The target was an addiction module toxin of the RelE/StbE family.

Target sequence: MKGKKEEYKYSIILTGKFKKHLKNLKKQKKDLKLLESIISILAKGEKLPPKNKDHKLVNNYDGARECHITPDWLLIYEIVEDKLILILLASGSHSELF

Starting minibinder: EVEVAFPEGDFLELFEFEERAEAYARRQGVPVEKFIVMDKDKGRTYYFIYYRILTDDPALERRIERFFYRLHRRDMRAWRRAQ

This is the structural model for those sequences.
Amino acid sequence: MKGKKEEYKYSIILTGKFKKHLKNLKKQKKDLKLLESIISILAKGEKLPPKNKDHKLVNNYDGARECHITPDWLLIYEIVEDKLILILLASGSHSELF
Amino acid sequence: EVEVAFPEGDFLELFEFEERAEAYARRQGVPVEKFIVMDKDKGRTYYFIYYRILTDDPALERRIERFFYRLHRRDMRAWRRAQ
Repeated sequence: MKGKKEEYKYSIILTGKFKKHLKNLKKQKKDLKLLESIISILAKGEKLPPKNKDHKLVNNYDGARECHITPDWLLIYEIVEDKLILILLASGSHSELF
Repeated sequence: EVEVAFPEGDFLELFEFEERAEAYARRQGVPVEKFIVMDKDKGRTYYFIYYRILTDDPALERRIERFFYRLHRRDMRAWRRAQ
């Protein structure tokens, strides 16, 4: 791994479901820069601001976390700390994801 | 080893590159290892994909590396035209 001075802590995995959702978000004309800004914070291992309502999920995507890109736009992700991996699992509206 | 980079804002292009490049290596019967990291270079944030091409055949390795770099150049040209 090419060493940098800890600005970014986690490597990134995109799941097939997330990639499908990403295509949908582009078709919906979502501002993907907003999603990427959240991914950047998570990849640094930093805590998301309170407005993003980051929290652990139960019963759906068990072991994963949810945060809000905007009030009705969610990112589902998981941190595998012992491997330093950020897994992007899903993104979309609440009704699309649940 | 192959290193390709996509500027922040190119998330979809990164995933499409990944699919096409890895399909090519699979058709050649050669596994690859990969990881994606975000990093800054001269003040701009990029997604970097690093590939190790797992073959003992140097000519095959170079052929796959050349395909990955050629695909990346094509994708960046298409991205620039879409701007």

All structures, and all judgments of whether a substitution strengthened, weakened or maintained binding, were computed rather than measured.

F11->D + F15->Q + D39->E changed the binder's first helix and second strand. F11 had rested against target L14, F18, L22, E36 and I39, and F15 against target K19 and K23, while D39 only grazed target Y8. The variant was predicted to bind far worse than the starting design. No reliable bound arrangement emerged. Putting a charge into the largely hydrophobic patch around binder position 11 was a plausible cause, though the substitutions were not separated.

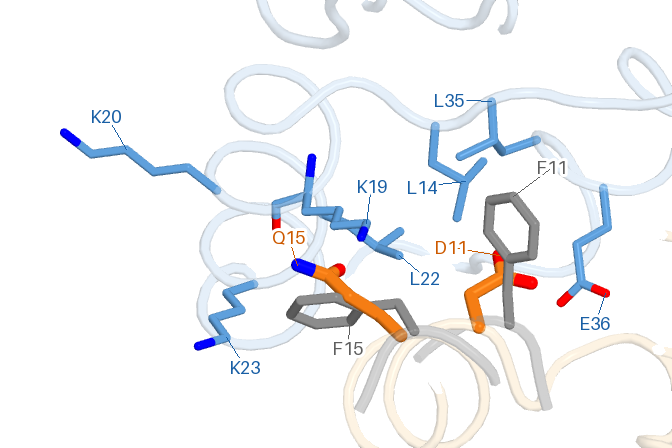
F11->D + F15->Q overlaid on the earlier pose, with old side chains gray, new ones orange and target residues, including L14, K19, L22 and K23, blue. Throughout, dashed lines are the polar contacts of just the one model drawn; the text counts only contacts that most of the models share.

F15->Q + M38->Y replaced the binder's ring beside target K19 and K23, along with a second-strand methionine that touched target Y8, I12 and S40. The modelled interaction got much weaker, and the binder could not be placed with confidence. A rigid tyrosine may have fitted poorly where a flexible methionine had been, but the glutamine could also have contributed.

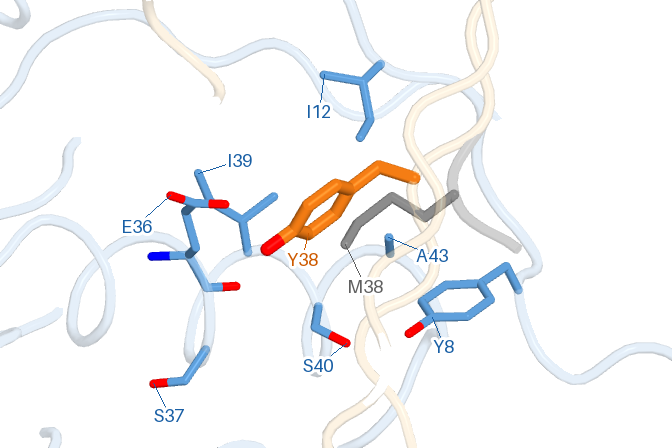
M38->Y overlaid on the earlier pose, near target Y8, I12, I39 and S40.

In D10->A + F11->E + L12->F, the binder's loop residue D10 had brushed target E36, F11 had filled the patch around target F18 and L22, and L12 had leaned on target L22 and K26. The combination was predicted to diminish binding sharply. It gave no dependable pose, although a carboxylate at position 11 again seemed ill suited to hydrophobic neighbours and the acidic target E36.

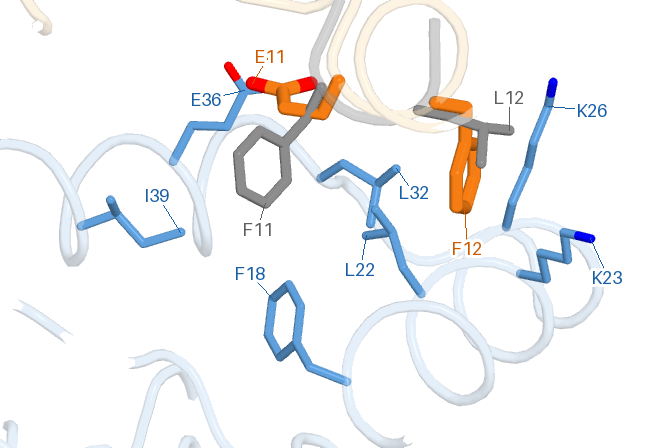
F11->E + L12->F overlaid on the earlier pose, with target F18, L22, K26 and E36.

I36->L + M38->F altered the binder's second strand, where I36 met target I12 through both packing and a backbone hydrogen bond, and M38 lay against target Y8, I12 and S40. This variant was predicted to bind far worse, and its placement was uncertain. Both variants with an aromatic residue at position 38 had fared badly, suggesting limited room for a ring, though neither tested it alone.

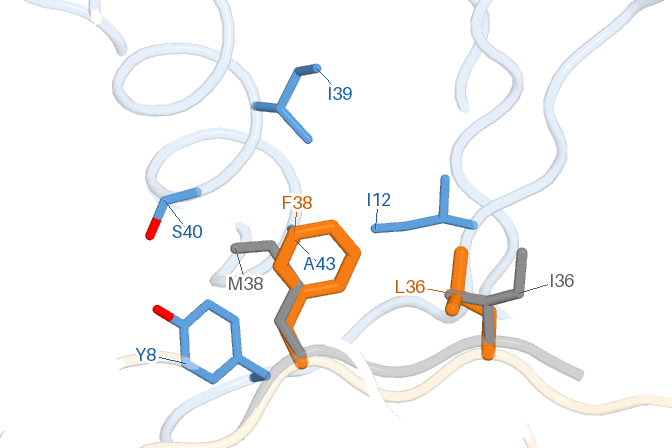
I36->L + M38->F overlaid on the earlier pose, beside target Y8, I12, I39 and S40.

F15->A + E19->D shortened two side chains on the binder's first helix. F15 had covered target K19 and K23, whereas E19 had no consistent partner. The pair was predicted to boost binding greatly, and this became the best design so far. A15 still touched target K19, and D19 now packed against that lysine and formed a salt bridge with it. Removing the ring may have let the helix settle better, or the new charge pair may have helped. Both substitutions were carried forward.

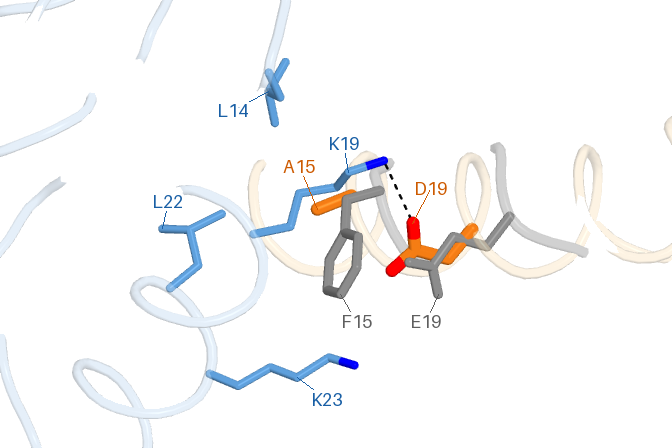
F15->A + E19->D with target L14, K19, L22 and K23.

I36->T put a smaller, more polar residue where the binder's isoleucine had packed on target I12 and bonded to its backbone. Predicted binding was about the same as for the best design so far, and I36 stayed. Threonine kept the backbone hydrogen bond but lost the packing, and binder D19 stopped packing against target K19. The strand pairing apparently mattered more here than the side-chain contact.

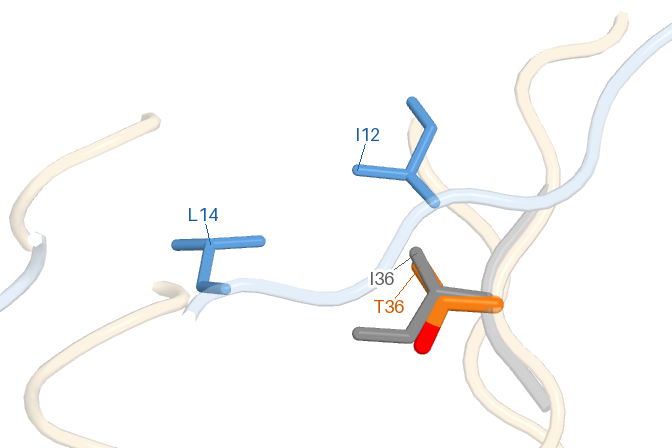
I36->T next to target I12 and L14.

F11->L exchanged the binder's ring, which in the best design so far reached target L14, F18, L22, E36, I39 and L88, for a smaller aliphatic group. The modelled interaction got stronger, and L11 was adopted. Leucine touched only target F18, L22 and E36, so the extent of contact did not explain the gain. It may have fitted the patch more comfortably while preserving the hydrophobic character that aspartate and glutamate lacked.

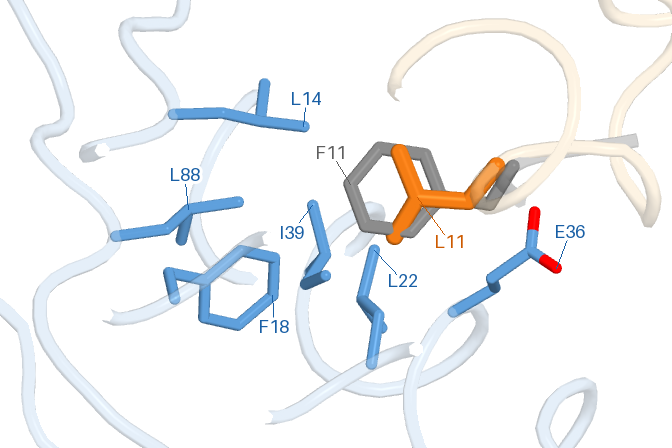
F11->L among target L14, F18, L22, E36, I39 and L88.

E8->F replaced a binder loop glutamate that had only glancing contact with target E36 and S40. The substitution was predicted to diminish binding and was set aside. The phenylalanine found no stable partner, binder G9 lost its backbone hydrogen bond to target E36, and binder D10 came close to that same acid. The binder also lost the K40 salt bridge to target E7 and the T45 contact with target Y8. A shifted loop that brought like charges together was a likely cost.

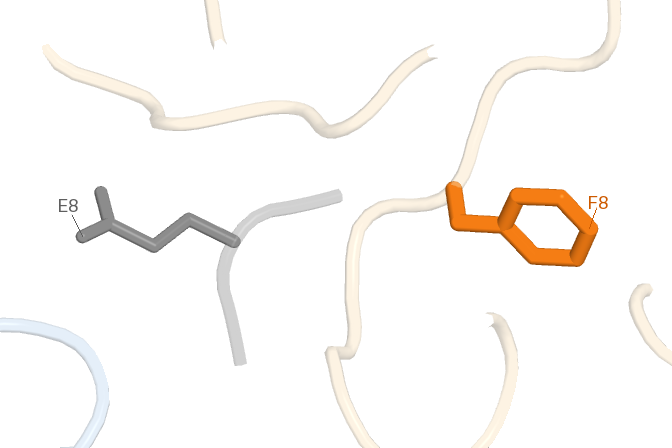
E8->F with the old binder overlaid on the new pose and no target residue near enough to draw.

L11->M + L12->W + I36->L exchanged three hydrophobic binder residues. L11 had touched target F18, L22 and E36, L12 had touched target L22, K23 and K26, and I36 had paired with target I12. The modelled interaction hardly changed, and none was kept. M11 added target I39 and a backbone hydrogen bond to target E36, W12 gave up target L22, and L36 behaved like isoleucine. Small gains and losses may have cancelled.

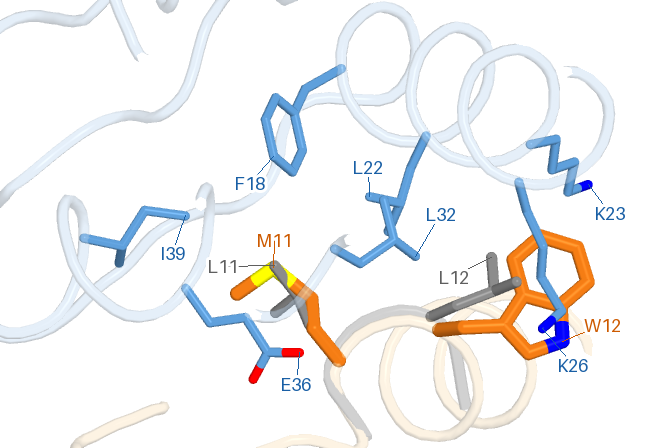
L11->M + L12->W with target F18, L22, K23, K26, E36 and I39.

E8->F + D39->G removed two binder acids that made little contact, E8 near target E36 and S40, and D39 near target Y8. The variant was predicted to bind worse than the best design so far. F8 again lacked a steady partner, and G39 still only skimmed target Y8. Binder L11 and Y47 gained some packing, but this probably failed to offset the trouble at target E36, which once more lost its bond to binder G9 and had binder D10 nearby.

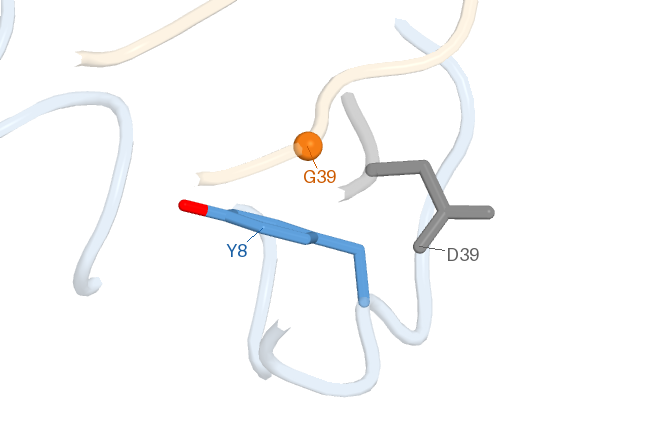
D39->G beside target Y8.

L12->W + M38->I + Y47->F spanned the binder's helix and sheet. L12 had lain against target L22, K23 and K26, M38 against target Y8, I12 and S40, and third-strand Y47 had both packed on and hydrogen-bonded to target E36. The modelled interaction got weaker. W12 retained only target K26, while I38 added target I39. F47 touched target I12 and E36 but had no hydroxyl to donate. The missing hydrogen bond and the reduced helix contact were both possible causes.

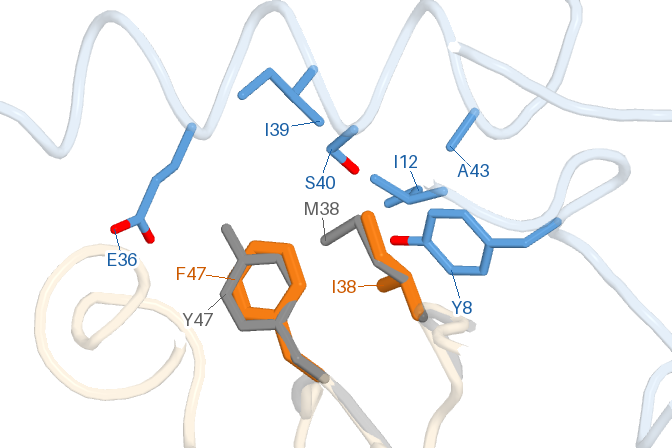
M38->I + Y47->F with target Y8, I12, E36, I39 and S40.

D39->G alone removed the second-strand side chain that had scarcely reached target Y8. Predicted binding stayed level, so the best design so far kept D39. Glycine lay loosely beside target E6, E7 and Y8. Binder M38 gained a backbone hydrogen bond with target Y8, and binder E3 a salt bridge with target K5, while binder K40 lost its bridge to target E7. The more flexible strand seemed to trade one set of contacts for another.

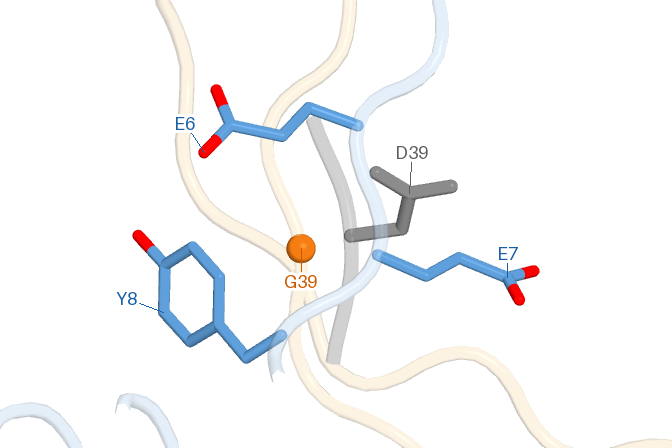
D39->G alongside target E6, E7 and Y8.

E18->M + I36->E + Y47->L involved three of the binder's polar links: the E18 salt bridge to target K19, the I36 backbone pairing with target I12, and the Y47 hydrogen bond to target E36. Together they were predicted to diminish binding severely. E36 of the binder preserved both pairing and packing with target I12, but M18 hardly reached target K19, and L47 left target E36 for a faint contact with target I12. Losing the salt bridge and the tyrosine's contacts was the likeliest explanation, although the new charge could have added to it.

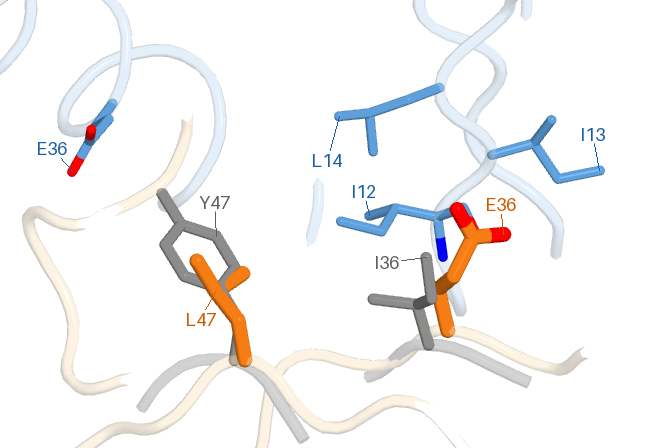
I36->E + Y47->L with target I12, I13, L14 and E36.

In L12->V + A15->L + K40->A, binder L12 had touched target L22, K23 and K26, A15 had touched target K19, and K40 had formed a salt bridge with target E7. This variant was predicted to bind worse. V12 lost target K23, and A40 could not keep the bridge. L15 covered target K19 and K23, as phenylalanine once had, and binder D19 switched from the former lysine to the latter. Renewed bulk at position 15 may have hurt, but so may either lost contact.

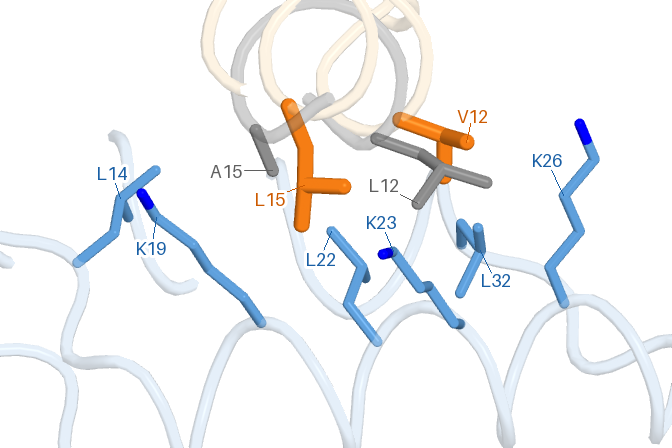
L12->V + A15->L facing target K19, L22, K23 and K26.

M38->I on its own put a branched side chain where the binder's methionine had met target Y8, I12 and S40. The modelled interaction was essentially unchanged, and methionine remained. Isoleucine packed only on target Y8, while binder Y47 picked up target I12. This tolerance suggested that the weaker prediction for L12->W + M38->I + Y47->F owed more to its other two substitutions.

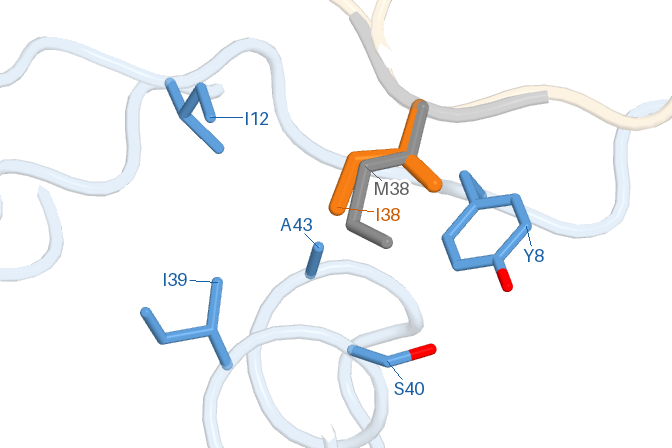
M38->I near target Y8, I12, I39, S40 and A43.

T45->W enlarged a residue on the binder's third strand that had rested on target Y8. It was predicted to diminish binding. The tryptophan lay against target K44 instead, and binder K40 lost its salt bridge with target E7. The indole was probably too large to take the threonine's place.

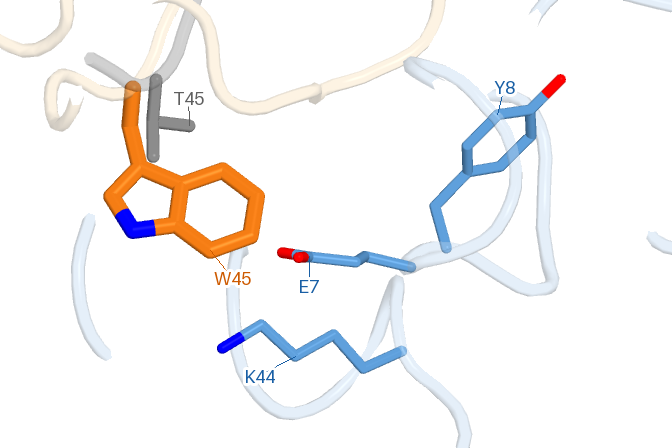
T45->W with target E7, Y8 and K44.

E8->F + D10->A + D39->G removed three lightly engaged binder acids: E8 near target E36 and S40, D10 near target E36, and D39 near target Y8. The variant was predicted to bind better and became the best design so far, with all three carried forward. F8 now lay along the target helix at K33, E36 and S37, while A10 only brushed target E36. As with D39->G alone, binder M38 bonded to the backbone of target Y8 and binder E3 paired with target K5. Since only D10->A distinguished this variant from E8->F + D39->G, removing the charge beside target E36 probably allowed the ring to settle.

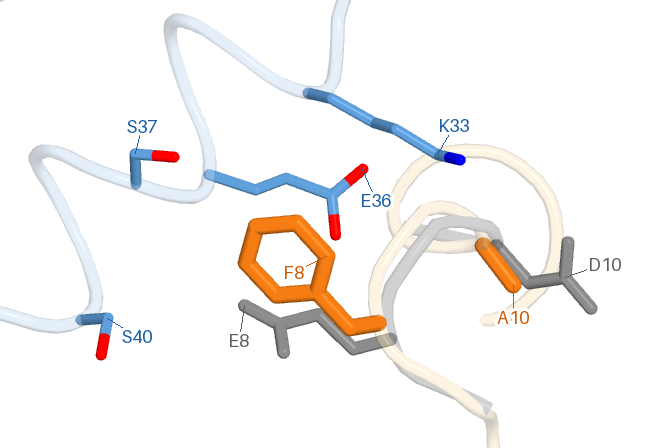
E8->F + D10->A with target K33, E36, S37 and S40.

D19->E restored the binder's original glutamate where aspartate had formed a salt bridge with target K19. Predicted binding was about the same, and D19 was retained. The longer side chain packed on target K19 and paired with target K23. Either acid seemed to serve, which pointed to F15->A as the main source of the earlier gain, although the background had since changed.

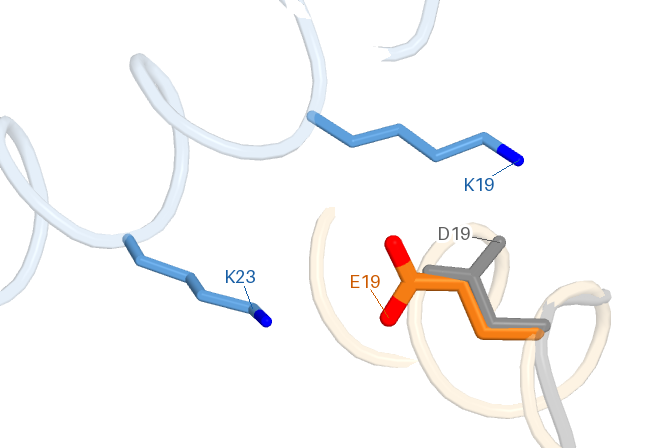
D19->E beside target K19 and K23.

The best design overall carried E8->F + D10->A + F11->L + F15->A + E19->D + D39->G. It was predicted to bind far better than the starting design, with a confidently modelled interface.

Final sequence: EVEVAFPFGALLELAEFEDRAEAYARRQGVPVEKFIVMGKDKGRTYYFIYYRILTDDPALERRIERFFYRLHRRDMRAWRRAQ

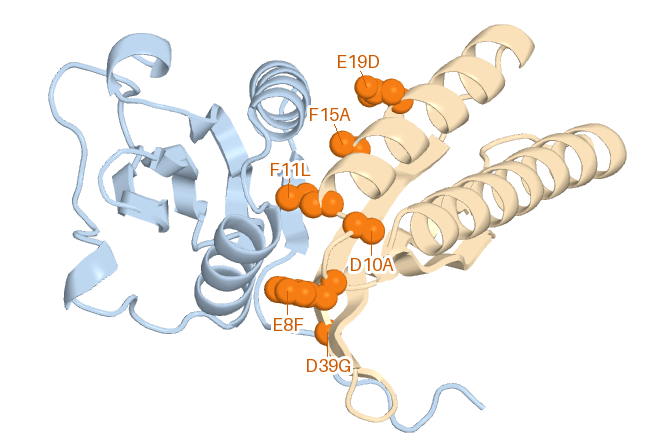
The final complex, with the target pale blue, the binder pale orange and side chains that differ from the start shown as orange spheres.

On the binder's helix, the predictions favored a medium-sized hydrophobic residue at position 11 against target F18 and L22, leucine at 12, a small residue at 15, and acids at 18 and 19 facing target K19 or K23. In the preceding loop, they favored phenylalanine at 8 only once the acid at 10 was gone. Target E36 was best served by hydrogen bonds from the binder's G9 backbone and Y47 hydroxyl, with no like charge close by.

Along the binder's second strand, they favored backbone pairing with target I12 at position 36, where the side chain could vary, and methionine or isoleucine at 38. Glycine at 39 accompanied further backbone pairing but gave no predicted gain alone. The predictions argued against tryptophan at binder position 45 and, on the less direct evidence of combined substitutions, against an acid at 11, bulk at 15, an aromatic ring at 38 and removal of the tyrosine at 47.